A binder for this site on a bacterial SCP-2 sterol transfer family protein faced a mixed chemical problem. Aromatic rings, acidic side chains and aliphatic groups lay close together across strands, loops and helices, so one set of nanobody loops had to cover nonpolar surface while accommodating charged and polar neighbors. All structures and binding effects described here came from model predictions, and none was an experimental finding.

Target sequence: MSLKLFSEPWIKKLQQLWNEDPKMLKNLQKIDFYSYIGYGLKGEEHPRAFIYVDNGKVVEASEWDGEALNWDLRADRGSWENWLKEGFGLAHLGKAVTTGELVFVSGDYRQMVRNVRLSLPFLRHFELMAKIKTDYNV

Starting nanobody (VHH) sequence: EVQLVESGGGLVQAGGSLRLSCAASGSDYRFLAPRWYRQAPGKQRELVASITSRGKTDYVDSVKGRFTISRDNAENTLYLQMNSLKPEDTAVYYCWDIAPNNPLLHYWGQGTQVTVSS

A model of the two together, with the target as the first chain:
């Protein structure tokens, strides 16, 4: 059964896949990574869902309800679909953030792209999203 | 620049109570995932309590049932209610949070001394 992109069941599935990935956990724990990360579509006032990462582990995942965010990530529906179906690598990331295809409504993408300890886990969590059977008609 | 400032520490007899506060300065800063840590003389700093933006709390076993972490989002203030205090709770207590927009930076307060006499 497919899950609607950024719905409550969808973001909780991401939490499950993330927390089951030892490489993701190990790499983020090495850098003491803590963050509220929101996800949504361009043109909408608010993100649709968020996760809270506590020292590398996702400990909250839910529809957004007023949480302050370190990163608030937006793209068009088609961009999310293309990236998750076709793959999203370092070159795609660089192009997406510099052209505005991926927008950081909160947060600074330069800080992330300049630090492989951040950019590689960033790419990996897109790989985890790609494992979710997703309904992009949202 | 964000600064965290603790208050409410002091000397108290065993069995007593104290309420610690942590105020955050900075024009746009709000607590994200704040914590209380403590450091007793000659010991390493240890986590005491944490609270998420949705109010989910966690505590070190030695304070469960005695300490309560809370937050006031309107006043942007973090609290630690400490009841049934014991001499082993004697420590400098620190407020901590993650930095906005940089998941690799953390803010620490200067600390407030709590001394529990027997």
């Amino acid at each position: 059964m497919s899950l609607k992109l950024f719905s409550e069941p969808w973001i909780k599935k991401l939490q499950q896949l993330w927390n089951e990935d030892p490489k993701m956990l190990k790499n983020l724990q090495k850098i003491d990574f803590y963050s509220y990360i929101g996800y949504g579509l361009k043109g909408e006032e608010h993100p649709r869902a968020f996760i809270y990462v506590d020292n590398g582990k996702v400990v909250e995942a839910s529809e957004w309800d007023g949480e302050a965010l370190n990163w608030d990530l937006r793209a068009d529906r088609g961009s999310w679909e293309n990236w998750l179906k076709e793959g999203f690598g370092l070159a795609h990331l660089g192009k997406a953030v510099t052209t505005g295809e991926l927008v950081f409504v909160s947060g600074d993408y330069r800080q992330m792209v300049r630090n492989v300890r951040l950019s590689l886990p960033f790419l990996r969590h897109f790989e985890l999203m790609a494992k979710i059977k997703t309904d992009y008609n949202v | 620049e964000v600064q965290l400032v603790e208050s409410g520490g002091g000397l108290v007899q065993a069995g007593g109570s104290l309420r610690l506060s942590c105020a955050a300065s900075g024009s746009d800063y709000r607590f994200l995932a704040p914590r209380w840590y403590r450091q007793a003389p000659g010991k390493q700093r240890e986590l005491v309590a944490s609270i998420t933006s949705r109010g989910k709390t966690d505590y070190v076993d030695s304070v469960k049932g005695r300490f309560t972490i809370s937050r006031d989002n309107a006043e942007n203030t973090l609290y630690l209610q400490m009841n049934s205090l014991k001499p082993e709770d004697t420590a400098v207590y620190y407020c901590w949070d993650i930095a906005p927009n940089n998941p690799l930076l953390h803010y620490w307060g200067q600390g407030t001394q709590v001394t529990v006499s027997s």

Residues were numbered sequentially along each chain, without an antibody numbering scheme. Each round tested one binder substitution against the working design, the best found up to that point.

## Round 1: R54W

R54W, in CDR2, scored far below the starting design. Arg54 had formed a salt bridge with target Glu67, hydrogen-bonded to Ser62 and the Glu63 backbone, and rested against Phe50. With tryptophan, the complex could not be modelled reliably. A bulky, neutral indole probably could not replace a cation able to serve several acceptors at once.

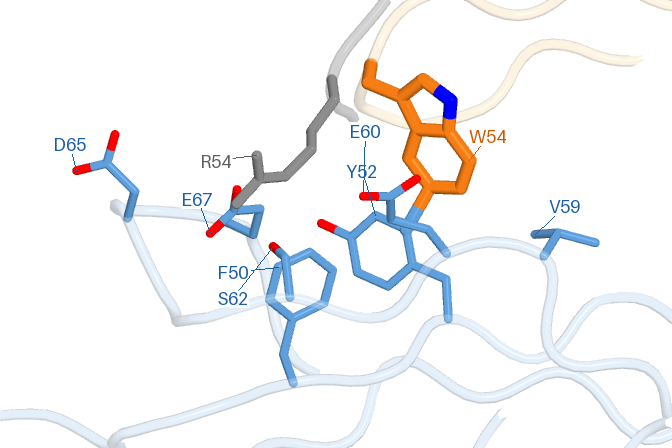
R54W near target Phe50, Glu60, Ser62 and Glu67, with the old side chain gray, the new one orange and target residues blue. These views use one predicted model apiece and draw its polar contacts as dashes; a bond that most other predictions lack is treated as absent in the text.

## Round 2: T52P

The modelled interaction got weaker with T52P. Thr52 of CDR2 had both packed against and hydrogen-bonded to Glu60, on a target strand. Proline, which has no donor, only grazed Glu60 and Tyr36. The backbone of binder Gly55 picked up a bond to Glu60, apparently an insufficient replacement.

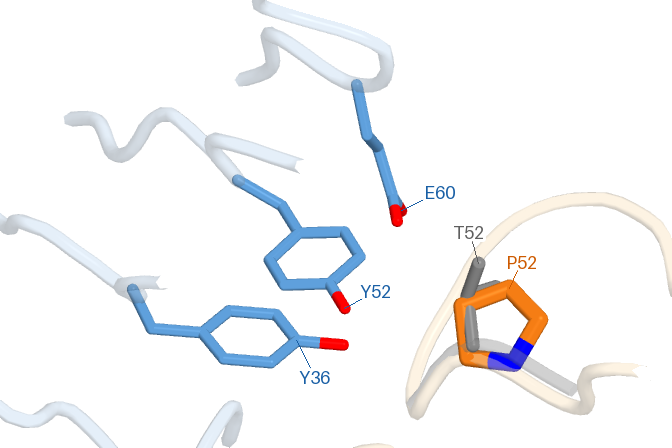
T52P beside target Tyr36, Tyr52 and Glu60.

## Round 3: R35M

R35M, in CDR1, was computed to be unfavorable. Arg35 had lain against target Tyr34, hydrogen-bonded to it and formed a salt bridge with Asp54. Methionine preserved the packing but neither polar interaction, which suggested that a long nonpolar chain did only part of arginine's job.

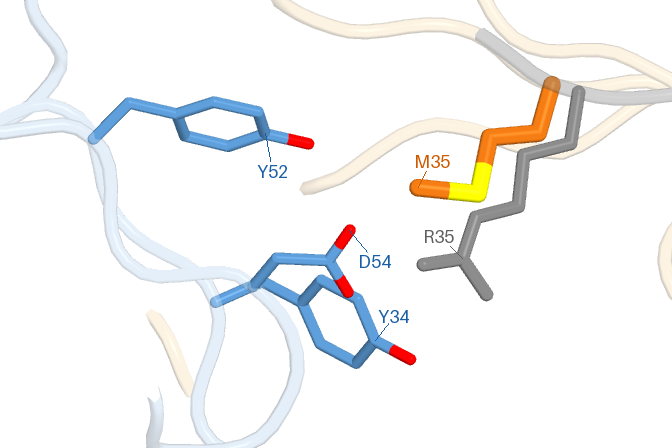
R35M with target Tyr34, Tyr52 and Asp54.

## Round 4: L104Q

The predicted effect of L104Q was negative. Leu104 of CDR3 had nestled against Ile31 and Leu118, both on target helices. Glutamine merely brushed these residues and Asn115. Its amide was probably a poor partner for an aliphatic patch that offered little to repay the loss of surrounding water.

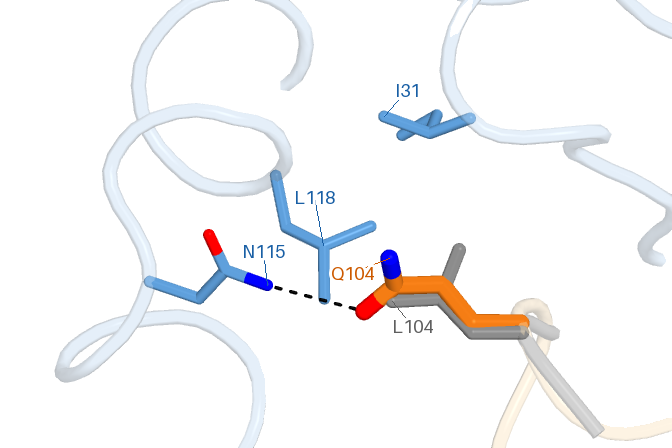
L104Q near target Ile31, Asn115 and Leu118.

## Round 5: N102D

N102D, also in CDR3, scored about level with the working design and was not kept. Asn102 had made only glancing contact with target Asn70 and Gln111, whereas aspartate packed against Gln111 and hydrogen-bonded to it. The cost of partly desolvating a charge may have cancelled that gain.

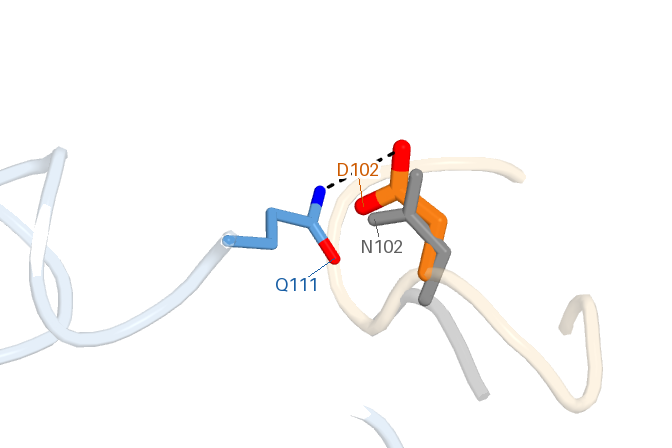
N102D beside target Gln111.

## Round 6: T52S

T52S scored below the working design. Serine retained a hydroxyl, yet it lost threonine's hold on target Glu60 and found no lasting partner. Binder Ala33 also left target Tyr52, while Arg35 and Ser53 each lost a hydrogen bond, to target Tyr34 and Tyr36 respectively. Threonine's methyl group may therefore have oriented the hydroxyl and steadied nearby contacts.

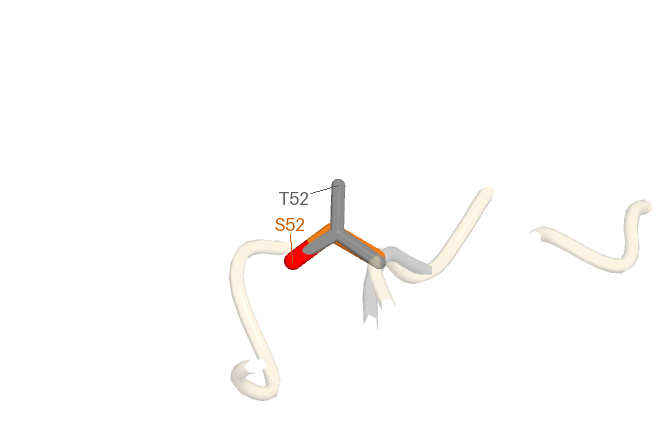
T52S with the old binder laid onto the new pose and no target residue close enough to be drawn.

## Round 7: P103V

With P103V, the modelled interaction got stronger, and the substitution entered the working design. Pro103 of CDR3 had packed against target Phe33 and Trp71. Valine kept both and added Asn70 and Leu118. Binder Asn102 gained a hydrogen bond to target Gln111, although Arg35 lost its bond to Tyr34. A branched side chain on a less constrained backbone seemed to fill this largely hydrophobic recess better.

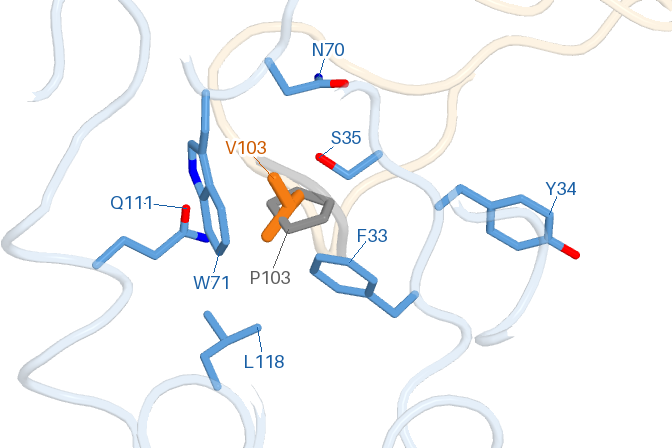
P103V among target Phe33, Asn70, Trp71, Gln111 and Leu118.

## Round 8: N101R

N101R was computed to be unfavorable. In the working design, this CDR3 asparagine scarcely reached target Gln111, and arginine did no more. The contacts did not account for the decline.

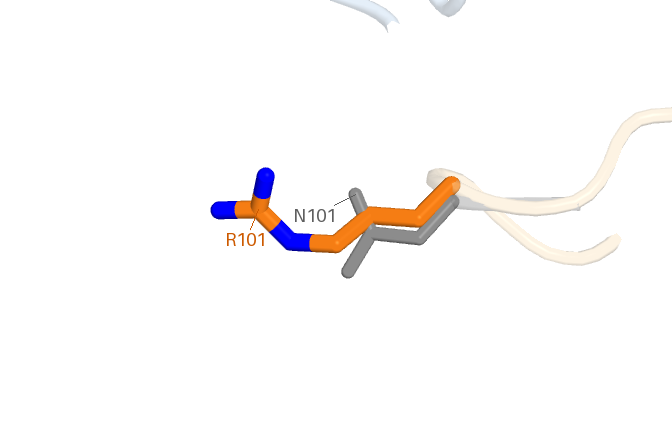
N101R, with no target residue near enough to be drawn.

## Round 9: V103Q

The predicted effect of V103Q was strongly negative. Glutamine still lay against target Phe33 and Trp71 and even hydrogen-bonded to Ser35, but it gave up valine's contacts with Asn70 and Leu118. Since both proline and valine had fared better, the recess appeared to prefer a compact nonpolar group to a longer polar one.

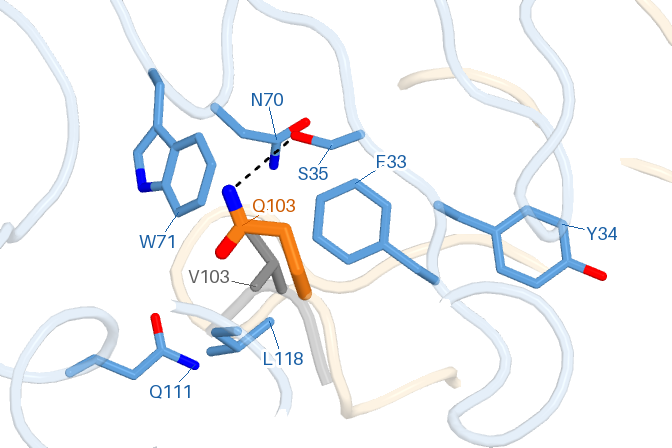
V103Q surrounded by target Phe33, Ser35, Asn70, Trp71 and Leu118.

## Round 10: T52H

T52H scored far below the working design. Histidine packed against target Tyr52 in place of threonine's contacts with Glu60. Binder Arg54 gained a salt bridge to Glu60, among other additions, but His106 in CDR3 lost its hold on target Tyr34 and the Asp32 backbone. The larger ring may have shifted the whole binder. Together with proline and serine, it suggested that this position needed threonine's particular combination of size, branching and hydroxyl.

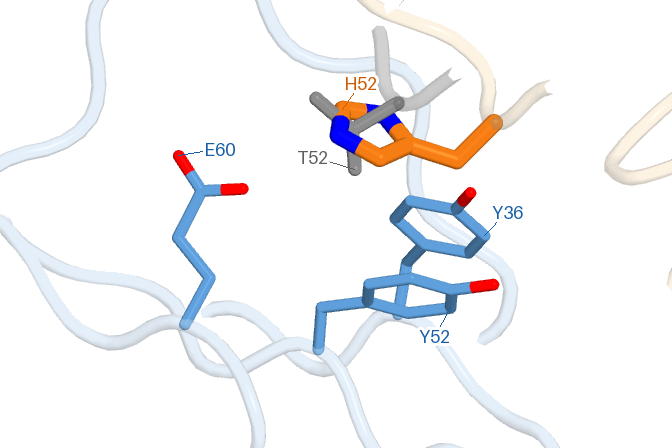
T52H near target Tyr36, Tyr52 and Glu60.

## Round 11: A99Q

The modelled interaction got much weaker with A99Q. This CDR3 position hydrogen-bonded to target Asn70 through its backbone, both before and after, and the longer side chain added no contact. Binder Arg35 regained its bond to target Tyr34, but His106 again lost Tyr34 and the Asp32 backbone. Glutamine may have disturbed the loop's shape, although the local contacts did not explain so large a drop.

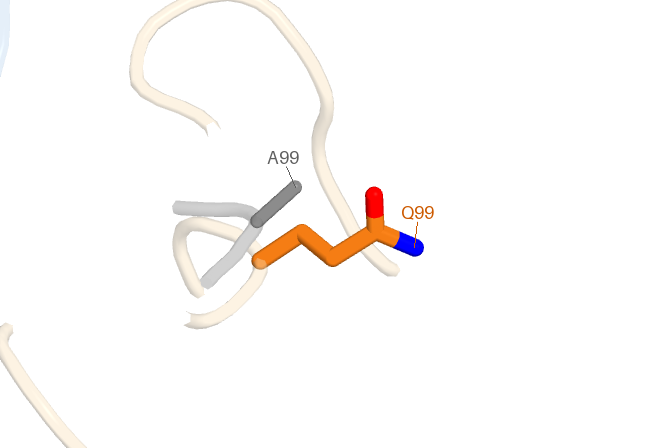
A99Q, with no target residue within drawing range.

## Round 12: R35T

R35T was computed to be highly unfavorable. Arginine had supplied packing against target Tyr34 and the salt bridge to Asp54, and the short threonine sustained neither. Methionine, which kept the packing, had cost less on the earlier background, so both reach and charge probably mattered here.

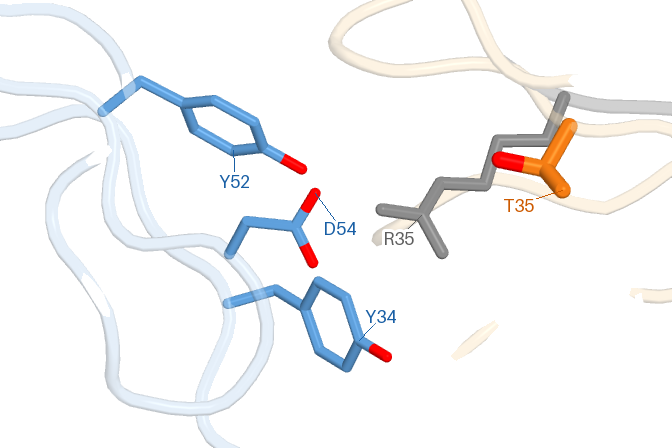
R35T with target Tyr34, Tyr52 and Asp54.

## Round 13: L104W

L104W scored far below the working design. Where leucine had fitted against target Ile31 and Leu118, tryptophan left the complex without a dependable predicted arrangement. Hydrophobicity alone seemed insufficient, and the indole may simply have been too large.

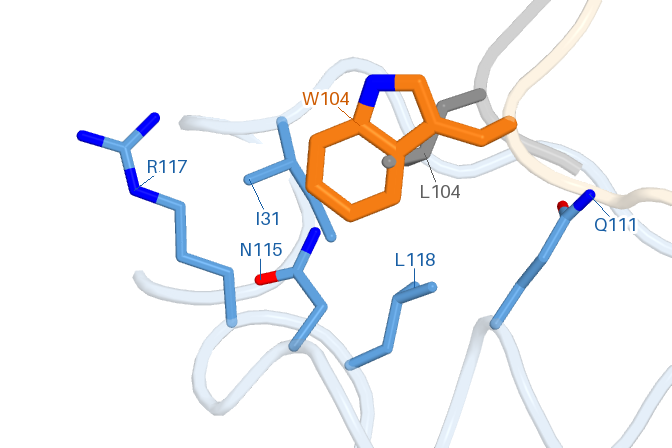
L104W near target Ile31, Gln111, Asn115, Arg117 and Leu118.

## Round 14: L32R

The predicted effect of L32R was positive, and it joined P103V in the working design. Leu32 of CDR1 had touched only target Ala68. Arginine kept that contact, lay against Tyr36 and hydrogen-bonded to the Leu69 backbone. Binder Arg30 now engaged target Ala68 and the Gly66 backbone, and Ile98 reached target Tyr52, while Pro100 and Val103 lost contacts with Asn70. A long chain ending in hydrogen-bond donors plausibly suited this acidic loop and its exposed carbonyls.

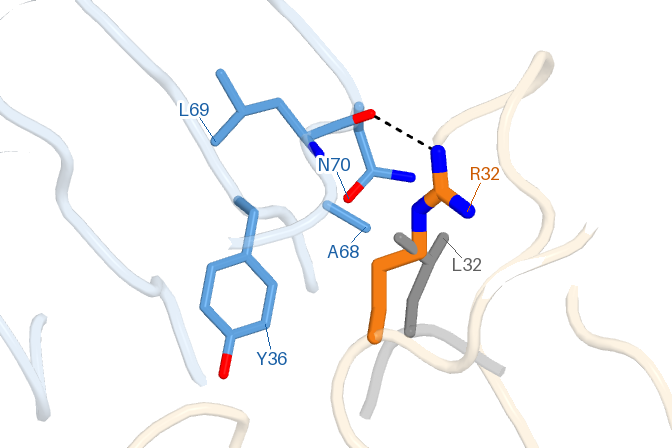
L32R beside target Tyr36, Ala68, Leu69 and Asn70.

## Round 15: H106K

H106K scored above the working design and was carried forward. By this stage, His106 of CDR3 only packed against target Tyr34. Lysine preserved that contact and restored a hydrogen bond to the Asp32 backbone, while the backbone of binder Val103 gained one to target Gln111. Lysine's flexible chain probably let it lie along the ring and still deliver its amino group to the carbonyl.

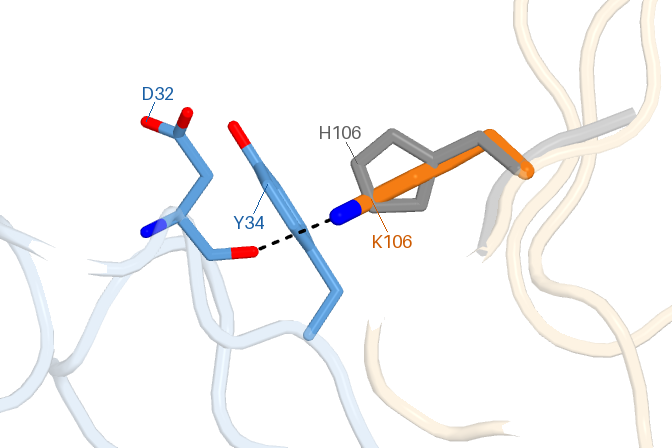
H106K with target Asp32 and Tyr34.

## Round 16: D28I

D28I left the modelled interaction essentially unchanged and was not adopted. Neither aspartate nor isoleucine at this CDR1 position made lasting contact with the target, which probably explained why so large a chemical change mattered so little.

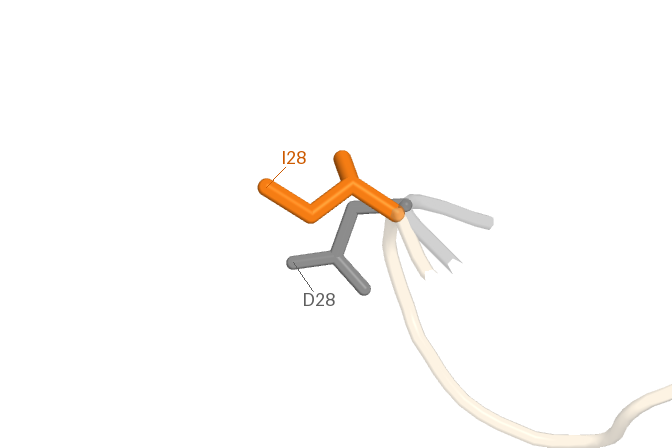
D28I, with no target residue close enough to be shown.

## Round 17: L104I

L104I was computed to be unfavorable. Leucine's isomer only skimmed target Ile31 and lost Leu118, and binder Val103 gave up its backbone bond to Gln111. Moving the branch nearer the backbone apparently spoiled the fit. Alongside glutamine and tryptophan, this pointed to a patch selective for shape as well as nonpolar character.

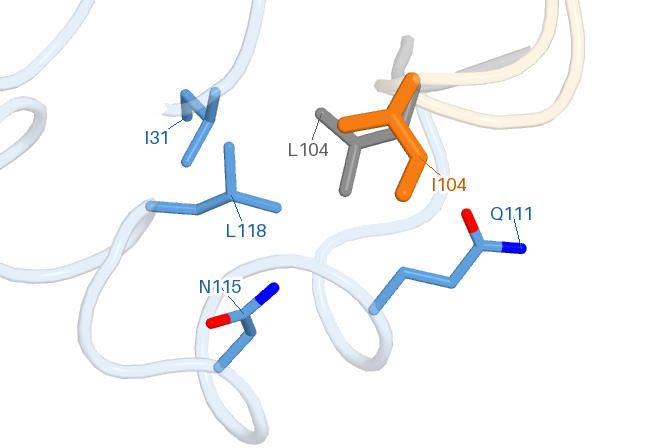
L104I near target Ile31, Gln111, Asn115 and Leu118.

## Round 18: R32L

The modelled interaction got weaker with R32L, which restored the original CDR1 residue, so arginine stayed. Leucine packed against both target Tyr36 and Ala68 but could not bond to the Leu69 backbone. Binder Arg30 lost target Ala68 and Ile98 lost target Tyr52, although contacts with Asn70 and a bond to Tyr34 returned. Arginine's advantage thus seemed to come from its polar tip and the neighboring contacts it supported.

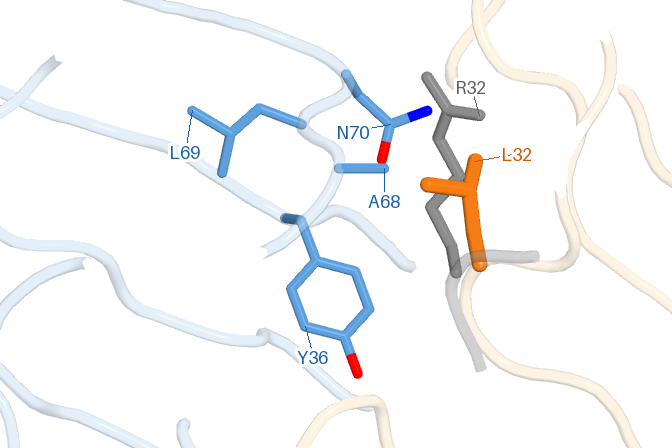
R32L beside target Tyr36, Ala68, Leu69 and Asn70.

## What the predictions favored

The best design overall carried L32R/P103V/H106K. It scored far above the starting nanobody, and its interface was predicted with confidence.

Final sequence: EVQLVESGGGLVQAGGSLRLSCAASGSDYRFRAPRWYRQAPGKQRELVASITSRGKTDYVDSVKGRFTISRDNAENTLYLQMNSLKPEDTAVYYCWDIAPNNVLLKYWGQGTQVTVSS

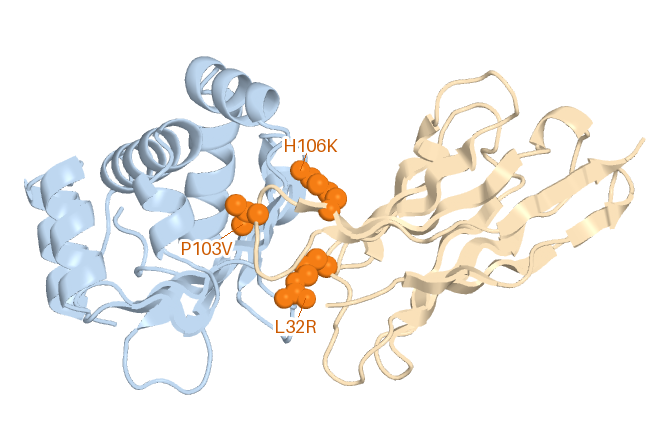
The whole final complex, with the target pale blue, the binder pale orange and the side chains changed by L32R/P103V/H106K as orange spheres.

The predictions favored long, positively charged binder side chains where they could combine packing with a polar bond. Arg54 paired with target Glu67, Arg35 with Asp54, Arg32 with the Leu69 backbone and Lys106 with the Asp32 backbone, and each also lay against an aromatic residue. Opposite target Glu60, the preferred residue was threonine at binder position 52. Binder Ala33, Ser53, Trp96 and Ile98 covered the target's tyrosines, though they were never varied.

The hydrophobic part of the site called for closely fitted aliphatic groups in CDR3: valine at 103 against target Phe33, Trp71 and Leu118, and leucine at 104 against Ile31 and Leu118. Alanine at 99 and asparagine at 101 were better than the longer residues tried, while positions 28 and 102 each tolerated a substitution without gain.

The changes to avoid, by these predictions, were removing the charge at binder positions 32, 35 or 54, putting glutamine on the hydrophobic surface, placing large rings at 52, 54 or 104, and assuming that near relatives such as serine and isoleucine could stand in for Thr52 and Leu104.